Engineer: The target is a MarR family transcriptional regulator from Bacillota. Its site is a mostly helical surface that mixes polar and hydrophobic side chains, and the binder is a 64-residue minibinder.

Target sequence: MATYTHCINFVLTIAQHEVFLTFSETLSKFGITPGQYGVLACLWESQGGITPKEIASALHVENSTISGVLDRMQKQGLVTRILNPENRRSIHVKATAKGMALKEPLLQEVEQLNQQVLQDLTAQEQVQLFNLLRRIKGVSIDTM

Starting binder: PSREELKEGLKALREAERRGLLSDPAKLQAFVDASPLEDELETVIEDIRFQGWSPDEYEAFLNR

A model of the two together, with the target as the first chain:
Amino acid sequence: MATYTHCINFVLTIAQHEVFLTFSETLSKFGITPGQYGVLACLWESQGGITPKEIASALHVENSTISGVLDRMQKQGLVTRILNPENRRSIHVKATAKGMALKEPLLQEVEQLNQQVLQDLTAQEQVQLFNLLRRIKGVSIDTM
Amino acid sequence: PSREELKEGLKALREAERRGLLSDPAKLQAFVDASPLEDELETVIEDIRFQGWSPDEYEAFLNR
Repeated sequence: MATYTHCINFVLTIAQHEVFLTFSETLSKFGITPGQYGVLACLWESQGGITPKEIASALHVENSTISGVLDRMQKQGLVTRILNPENRRSIHVKATAKGMALKEPLLQEVEQLNQQVLQDLTAQEQVQLFNLLRRIKGVSIDTM
Repeated sequence: PSREELKEGLKALREAERRGLLSDPAKLQAFVDASPLEDELETVIEDIRFQGWSPDEYEAFLNR
């Protein structure tokens, strides 16, 4: 029996690659990448905006990566940077009207993509999958 | 970009790699800005950085 099929790192890598391909192709129709979707999702859930550092933490990516993604999204008119009203030394990021307008259609599309990707799992298995993934050491999906 | 367009963007990234530009952010950005495949190249770079992949890993992903 091949030992690589019992390695959680290998299994998760394969699963992520297949999911990422499907999401990338579909999200490109909205003019965004999966990474940009992640940033928007953080912004839609915030009130008053959040810092780039908080976005990087929530998405588990480096600060420099988020800075570049935000620069591109600002050029696309999806986000804007503002001064924190409570601390003028910190910059908050907010979705623009254009970025907010994407919320409903993207959430609907992502739900459909989840169903497509997980179609071979029962509804109970899908709930269990998400719950089990949240229990993996170091996974922090709800820290926003 | 489509999968085929992203493959072309990856070829452009490999050209930047051959020129030694990946370690110099300003030179890489200038290469990207001048490229006729700017959007594809930016998407490839963004995907690689978000995923923590190498160009070889991204190529394997695109060929799946």

Analyst: All structures and binding outcomes here are computed predictions, with no experiment behind them. Each step alters the parent sequence, meaning the best binder so far.

Engineer: What does P1M/F50M/Q51H/W53L do?

Analyst: Predicted binding is essentially unchanged, so the parent sequence stays. In binder helix 3, Met50 keeps phenylalanine's contacts with target Gly35 and Val61, trading Leu59 for Thr65, Ile66 and Val69. His51 still hydrogen-bonds to target Gln16, and the Met1 backbone bonds to target Ser28. Leu53 gives up tryptophan's packing against target His17 and Phe20, so gains and losses may cancel.

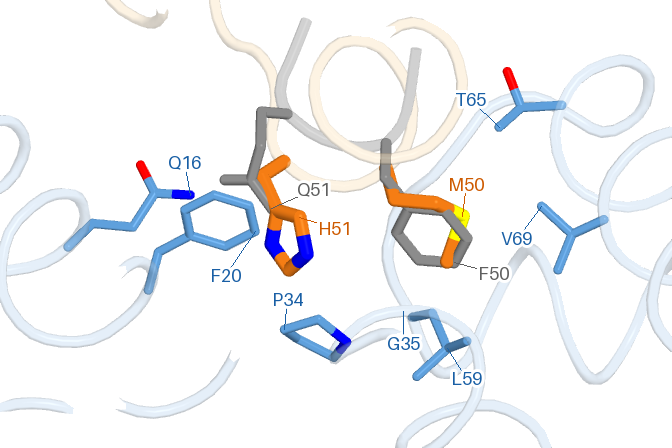
F50M and Q51H near target Gln16, Phe20 and Gly35, with old side chains gray, new ones orange and target residues blue. Throughout, dashed lines are the polar contacts of just the one model drawn; the text follows the consensus of the predictions, so the two can differ.

Engineer: How about E46N/F50S?

Analyst: Predicted binding is reduced, and the variant cannot be placed reliably. In the parent sequence, Glu46 hydrogen-bonds to target Thr33 and Gln36 and pairs with Arg72, while Phe50 covers a hydrophobic patch. Shorter, neutral, polar replacements probably cannot do those jobs.

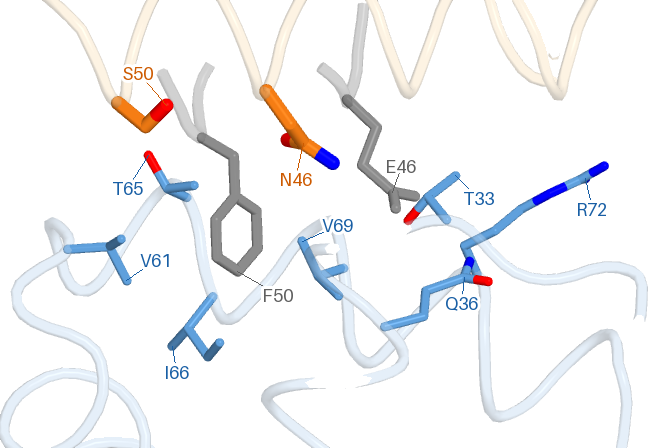
E46N and F50S with target Thr33, Gln36, Val61 and Arg72.

Engineer: And D47Y/R49S, also in helix 3?

Analyst: Predicted affinity is higher, and both changes enter the parent sequence. Asp47 only rests against target Phe20, whereas Tyr47 spans Gln16, His17 and Phe20 and hydrogen-bonds to Gln16. A ring with a hydroxyl seems suited to this partly aromatic, partly polar surface. Ser49 hydrogen-bonds to target Thr65, which arginine only grazes. The binder also shifts, losing hydrogen bonds to target Arg72, and neither change can take sole credit.

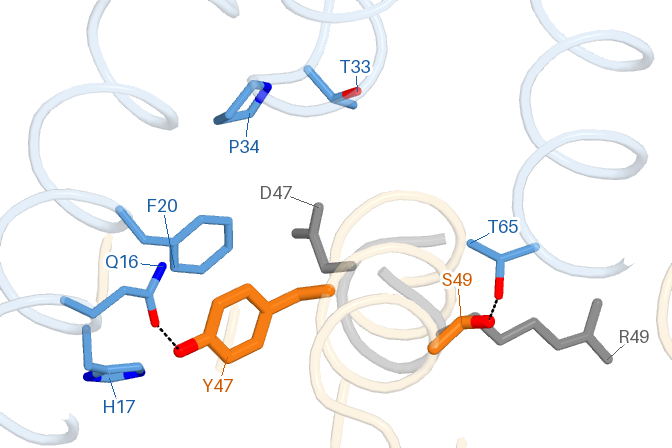
D47Y and R49S beside target Gln16, His17, Phe20 and Thr65.

Engineer: What follows from P1K/F50H?

Analyst: The pair is computed to be unfavorable. At the binder's N-terminus, Lys1 keeps backbone bonding to target Ser24 but not Glu25. His50 retains target Val61 while losing Gly35 and Thr65, suggesting that a smaller, more polar ring fills this patch less well.

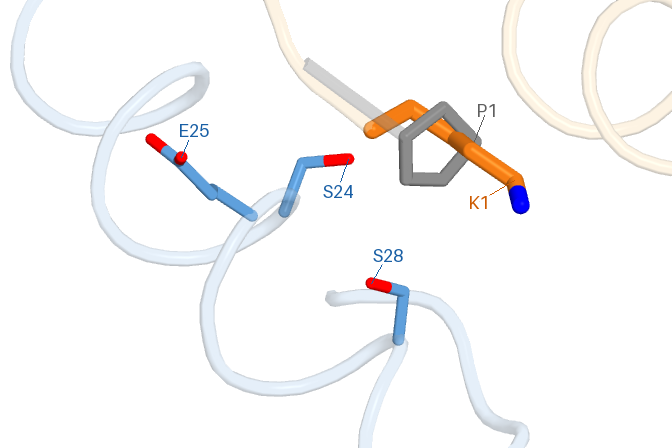
P1K beside target Ser24, Glu25 and Ser28.

Engineer: What about Y47S/F61W?

Analyst: Predicted affinity is far lower, with no dependable binding arrangement. Serine lacks the ring that Tyr47 lays against the target. In helix 4, Phe61 sits against target Thr13, Ile14 and His17, where tryptophan may be too bulky. Either change could be responsible.

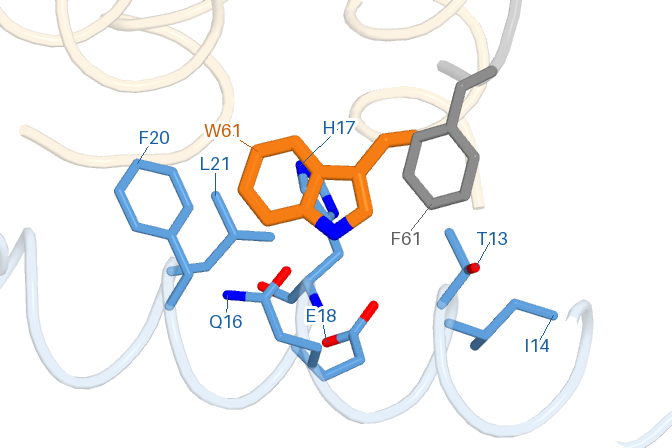
F61W overlaid on the parent's pose, near target Thr13, Ile14 and His17.

Engineer: How does T43A/Y47Q fare?

Analyst: It is computed to be strongly unfavorable, and the binder's placement is uncertain. Alanine trims a helix 3 side chain that touches target Phe20 and Thr33. Glutamine can still form hydrogen bonds, but probably cannot replace the broad, flat face of Tyr47.

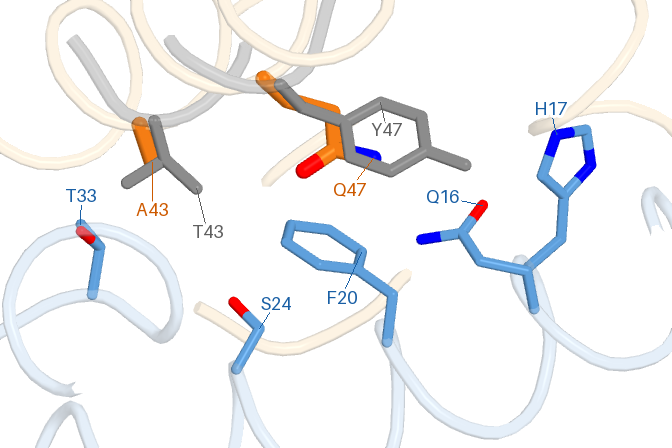
T43A and Y47Q with target Gln16, His17, Phe20 and Thr33.

Engineer: And Y58S/F61N, in helix 4?

Analyst: Predicted binding is greatly reduced, again without a trustworthy pose. In the parent sequence, Tyr58 packs against and hydrogen-bonds to target His17, and Phe61 covers the adjoining surface. Making both small and polar likely removes too much of this helix's support.

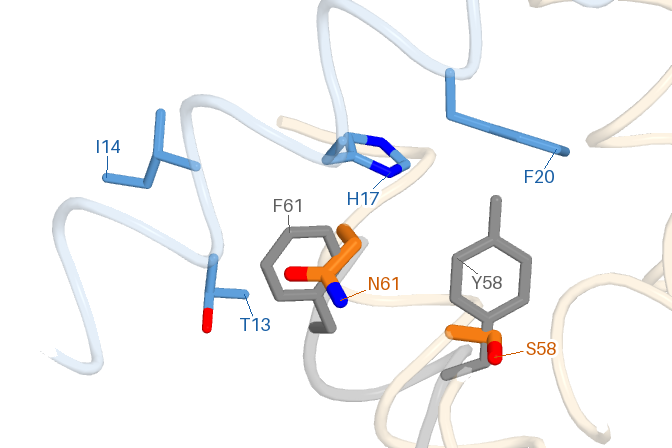
Y58S and F61N near target Thr13, Ile14, His17 and Phe20.

Engineer: What happens with R3Y/Y47L?

Analyst: Predicted affinity is lower. Leu47 still lies against target His17 and Phe20 but loses Gln16, including the hydrogen bond. In helix 1, Tyr3 keeps target Leu21 and reaches His17, at the cost of arginine's salt bridge to Glu18. Hydrophobic contact may replace only part of what Tyr47 offers.

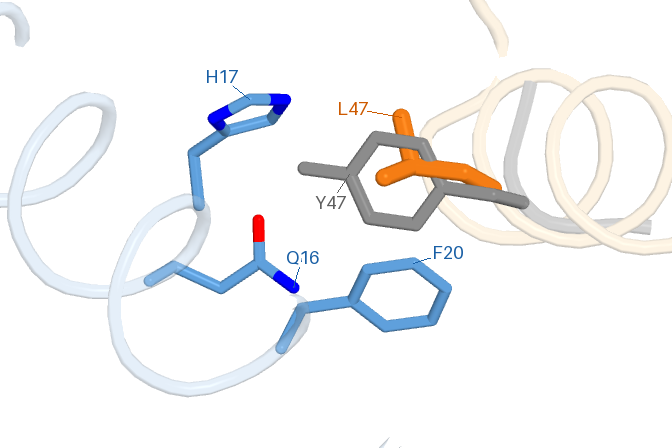
Y47L against target Gln16, His17 and Phe20.

Engineer: What about R3E/E42Y?

Analyst: Predicted binding is improved, and this becomes the parent sequence. In helix 3, Tyr42 gives up glutamate's salt bridge with target Arg72 but still packs against it and adds Thr33. Aromatic rings often sit well against arginine, which may help here. Glu3 keeps target Leu21 and loses the bridge to Glu18, so neither salt bridge appears essential.

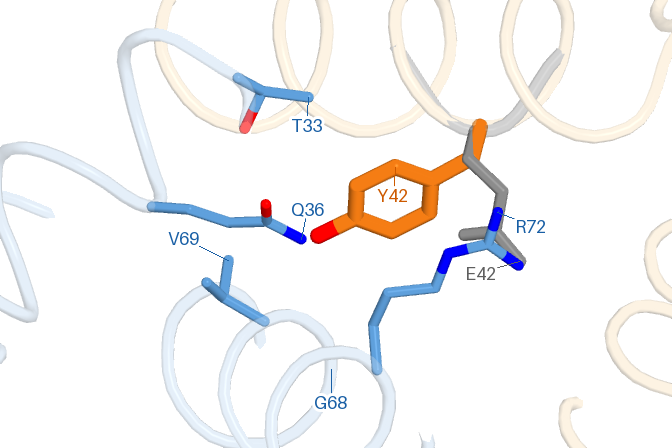
E42Y beside target Thr33, Gln36 and Arg72.

Engineer: The next step is Q51M/F61V/L62A/R64H. How does it compare?

Analyst: It is computed to be favorable, and all four changes carry forward. Met51 replaces a hydrogen bond to target Gln16 with packing. The binder's Val61 keeps target Thr13 and His17 but releases Ile14, which the terminal His64 now covers. Ala62, like leucine, hardly reaches target His17. Elsewhere, the binder's N-terminus gains contacts with target Ser24 and Glu25, while Tyr58 leaves target His17. The benefit cannot be assigned to one change.

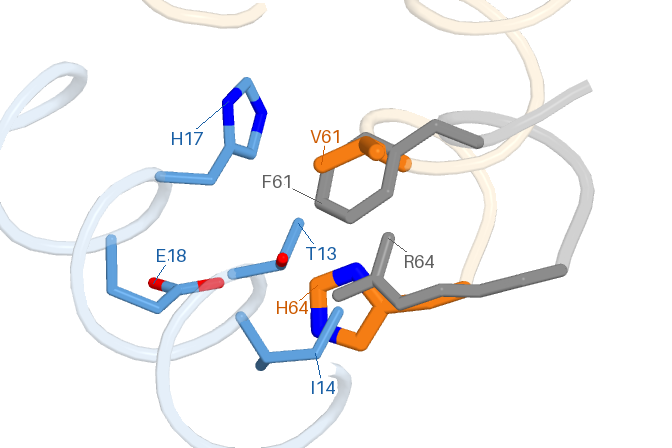
F61V and R64H with target Thr13, Ile14, His17 and Glu18.

Engineer: And D39L/F50Y?

Analyst: Predicted affinity is much lower. In helix 3, Leu39 loses aspartate's salt bridge to target Arg72 and finds little to touch. Tyr50 gains a hydrogen bond to the backbone of target Gly35 but loses Leu59. The missing charge pair, or a hydroxyl in a largely nonpolar patch, could account for the drop.

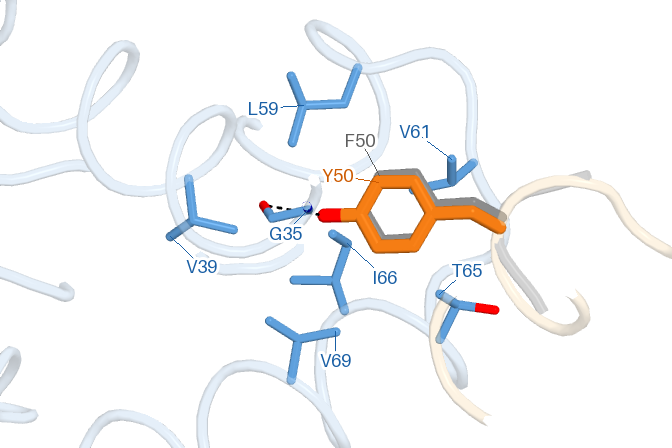
F50Y among target Gly35, Leu59, Val61 and Thr65.

Engineer: What does E3D/D39T/Y42N/E46F give?

Analyst: Predicted binding is sharply reduced, and no reliable complex emerges. The changes shorten Glu3 and remove both the Asp39 charge and the Tyr42 ring beside target Arg72. Phenylalanine also cannot reproduce the hydrogen bonds from Glu46 to target Thr33 and the Gly35 backbone. Together they plausibly dismantle this part of the interface.

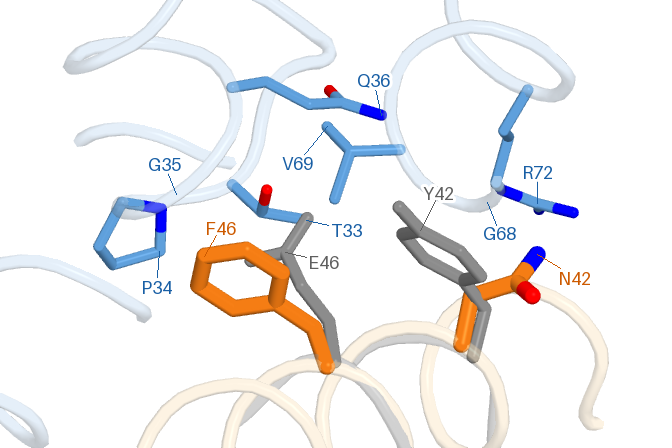
E46F and Y42N overlaid on the parent's pose, near target Thr33, Gly35 and Arg72.

Engineer: How about E17A/Y47D?

Analyst: That step is computed to be highly unfavorable. Binder position 17, in helix 1, makes no lasting target contact either way. Asp47 keeps target Phe20 but leaves Gln16 and His17, bonding instead to Thr33 and the Gly35 backbone. The binder shifts, and its N-terminus loses target Ser24 and Glu25. Removing the tyrosine is the likelier cause.

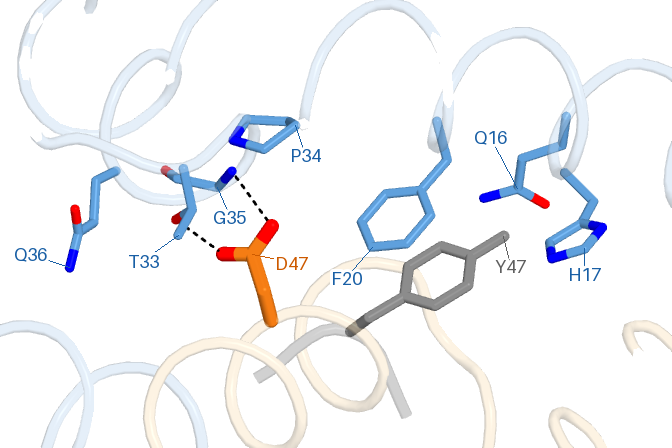
Y47D with target Gln16, His17, Phe20, Thr33 and Gly35.

Engineer: And Y42F/T43V?

Analyst: Predicted affinity is lower. Each change removes a hydroxyl, yet Phe42 still meets target Thr33 and Arg72, and Val43 still meets target Thr33. The binder's Glu46 loses its packing against that threonine, but otherwise the contacts explain little.

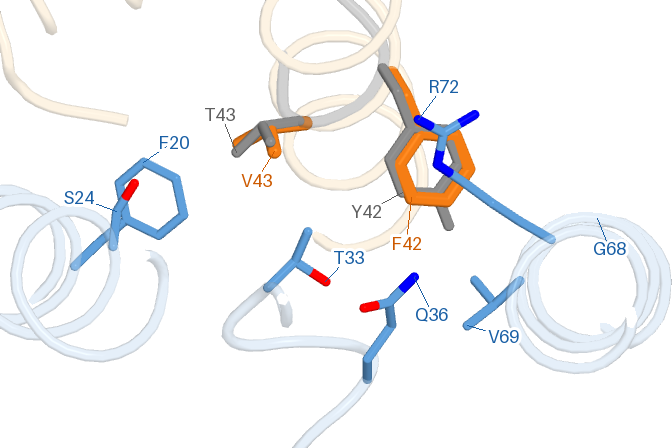
Y42F and T43V near target Phe20, Thr33 and Arg72.

Engineer: What comes of P1Q/L6M/Y42F/E46D?

Analyst: Predicted binding is greatly reduced. Gln1 keeps the terminal backbone bonds, Met6 in helix 1 stays on target Phe20, and Phe42 adds target Gln36. Asp46 still hydrogen-bonds to target Thr33, but loses the Gly35 backbone bond and glutamate's packing on Thr33, Gly35 and Val69. Since the charge is the same, reach may be what matters, though the change is not isolated.

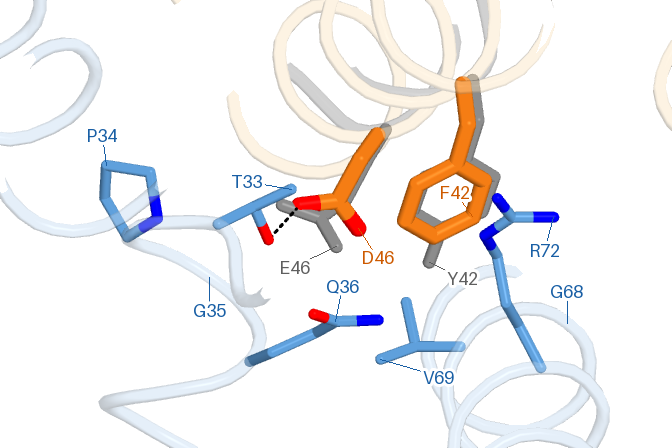
E46D and Y42F beside target Thr33, Gly35, Val69 and Arg72.

Engineer: What about M51N/H64F?

Analyst: Predicted affinity is far lower, and the binder has no convincing placement. Asparagine is shorter and more polar than Met51, which lies against target Gln16, while phenylalanine removes the polar groups of His64 beside target Ile14. Such modest contacts do not readily explain so large an effect.

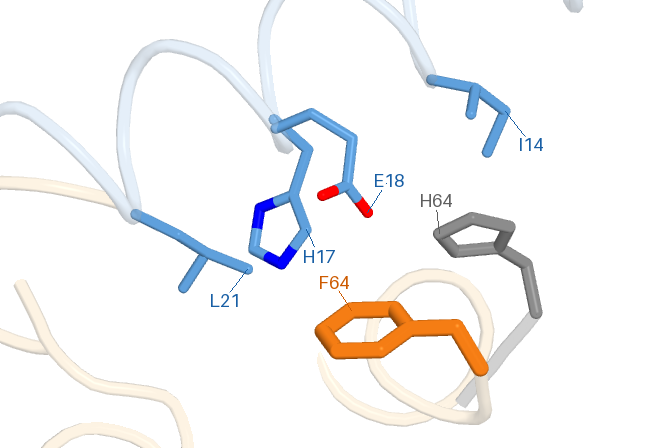
H64F overlaid on the parent's pose, near target Ile14, His17 and Glu18.

Engineer: And F50N/A62T?

Analyst: The pair is computed to be strongly unfavorable. Phe50 touches target Gly35, Leu59, Val61 and Thr65, whereas Asn50 keeps only the valine, and the binder's Glu46 also loses packing on target Gly35. Thr62, like alanine, just brushes target His17, so lost hydrophobic coverage at position 50 is the probable cause.

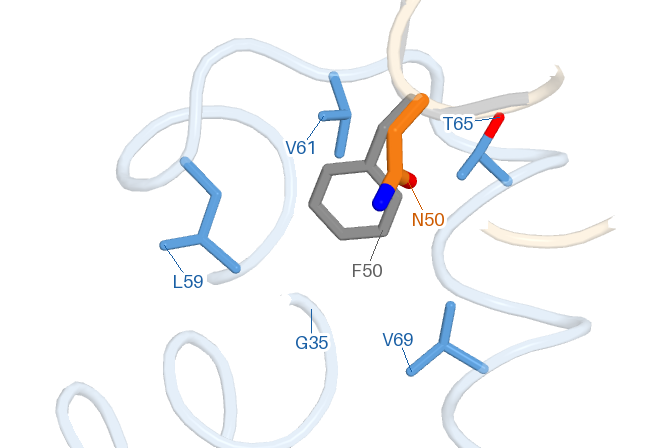
F50N among target Gly35, Leu59, Val61 and Thr65.

Engineer: Which design is best overall?

Analyst: The one carrying R3E/E42Y/D47Y/R49S/Q51M/F61V/L62A/R64H. Its predicted binding is greatly improved over the start, and its interface is modelled with confidence.

Final binder: PSEEELKEGLKALREAERRGLLSDPAKLQAFVDASPLEDELYTVIEYISFMGWSPDEYEAVANH

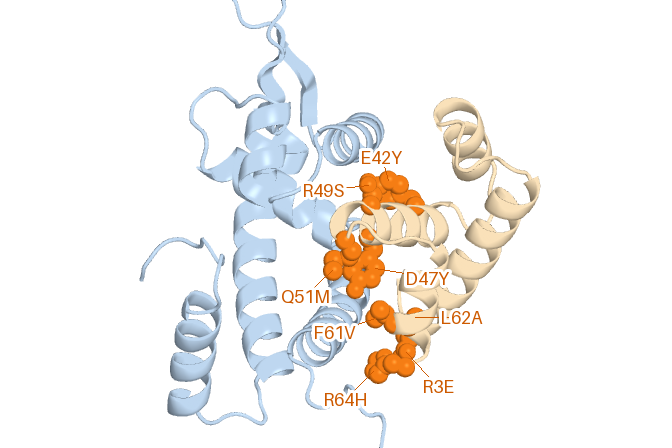
The whole final complex, with the target pale blue, the binder pale orange and side chains that differ from the start as orange spheres.

Engineer: So what does this target want from a binder?

Analyst: Every step combines changes, so individual roles are inferred, but the predictions favor an interface carried by helix 3. At position 46 they favor glutamate, long enough to bond with both target Thr33 and the Gly35 backbone. At 47 they favor tyrosine, offering a ring and hydrogen bonding along target Gln16, His17 and Phe20. At 50 they favor a large nonpolar side chain against target Leu59 and Val61: phenylalanine, with methionine apparently tolerated.

Around that core, the favored design places Asp39 and Tyr42 at target Arg72, Thr43 at target Thr33, a small polar Ser49 at target Thr65 and Met51 along target Gln16. The binder's Val61 and His64 cover target Thr13, Ile14 and His17, while its N-terminal backbone bonds to target Ser24 and Glu25.

The predictions disfavor variants that shorten Glu46 or remove its charge, replace Tyr47 with a nonaromatic residue, put polar groups at 50, or make 58 and 61 small and polar together. Variants lacking the Asp39 charge also fare poorly, as does the one pairing Asn51 with Phe64.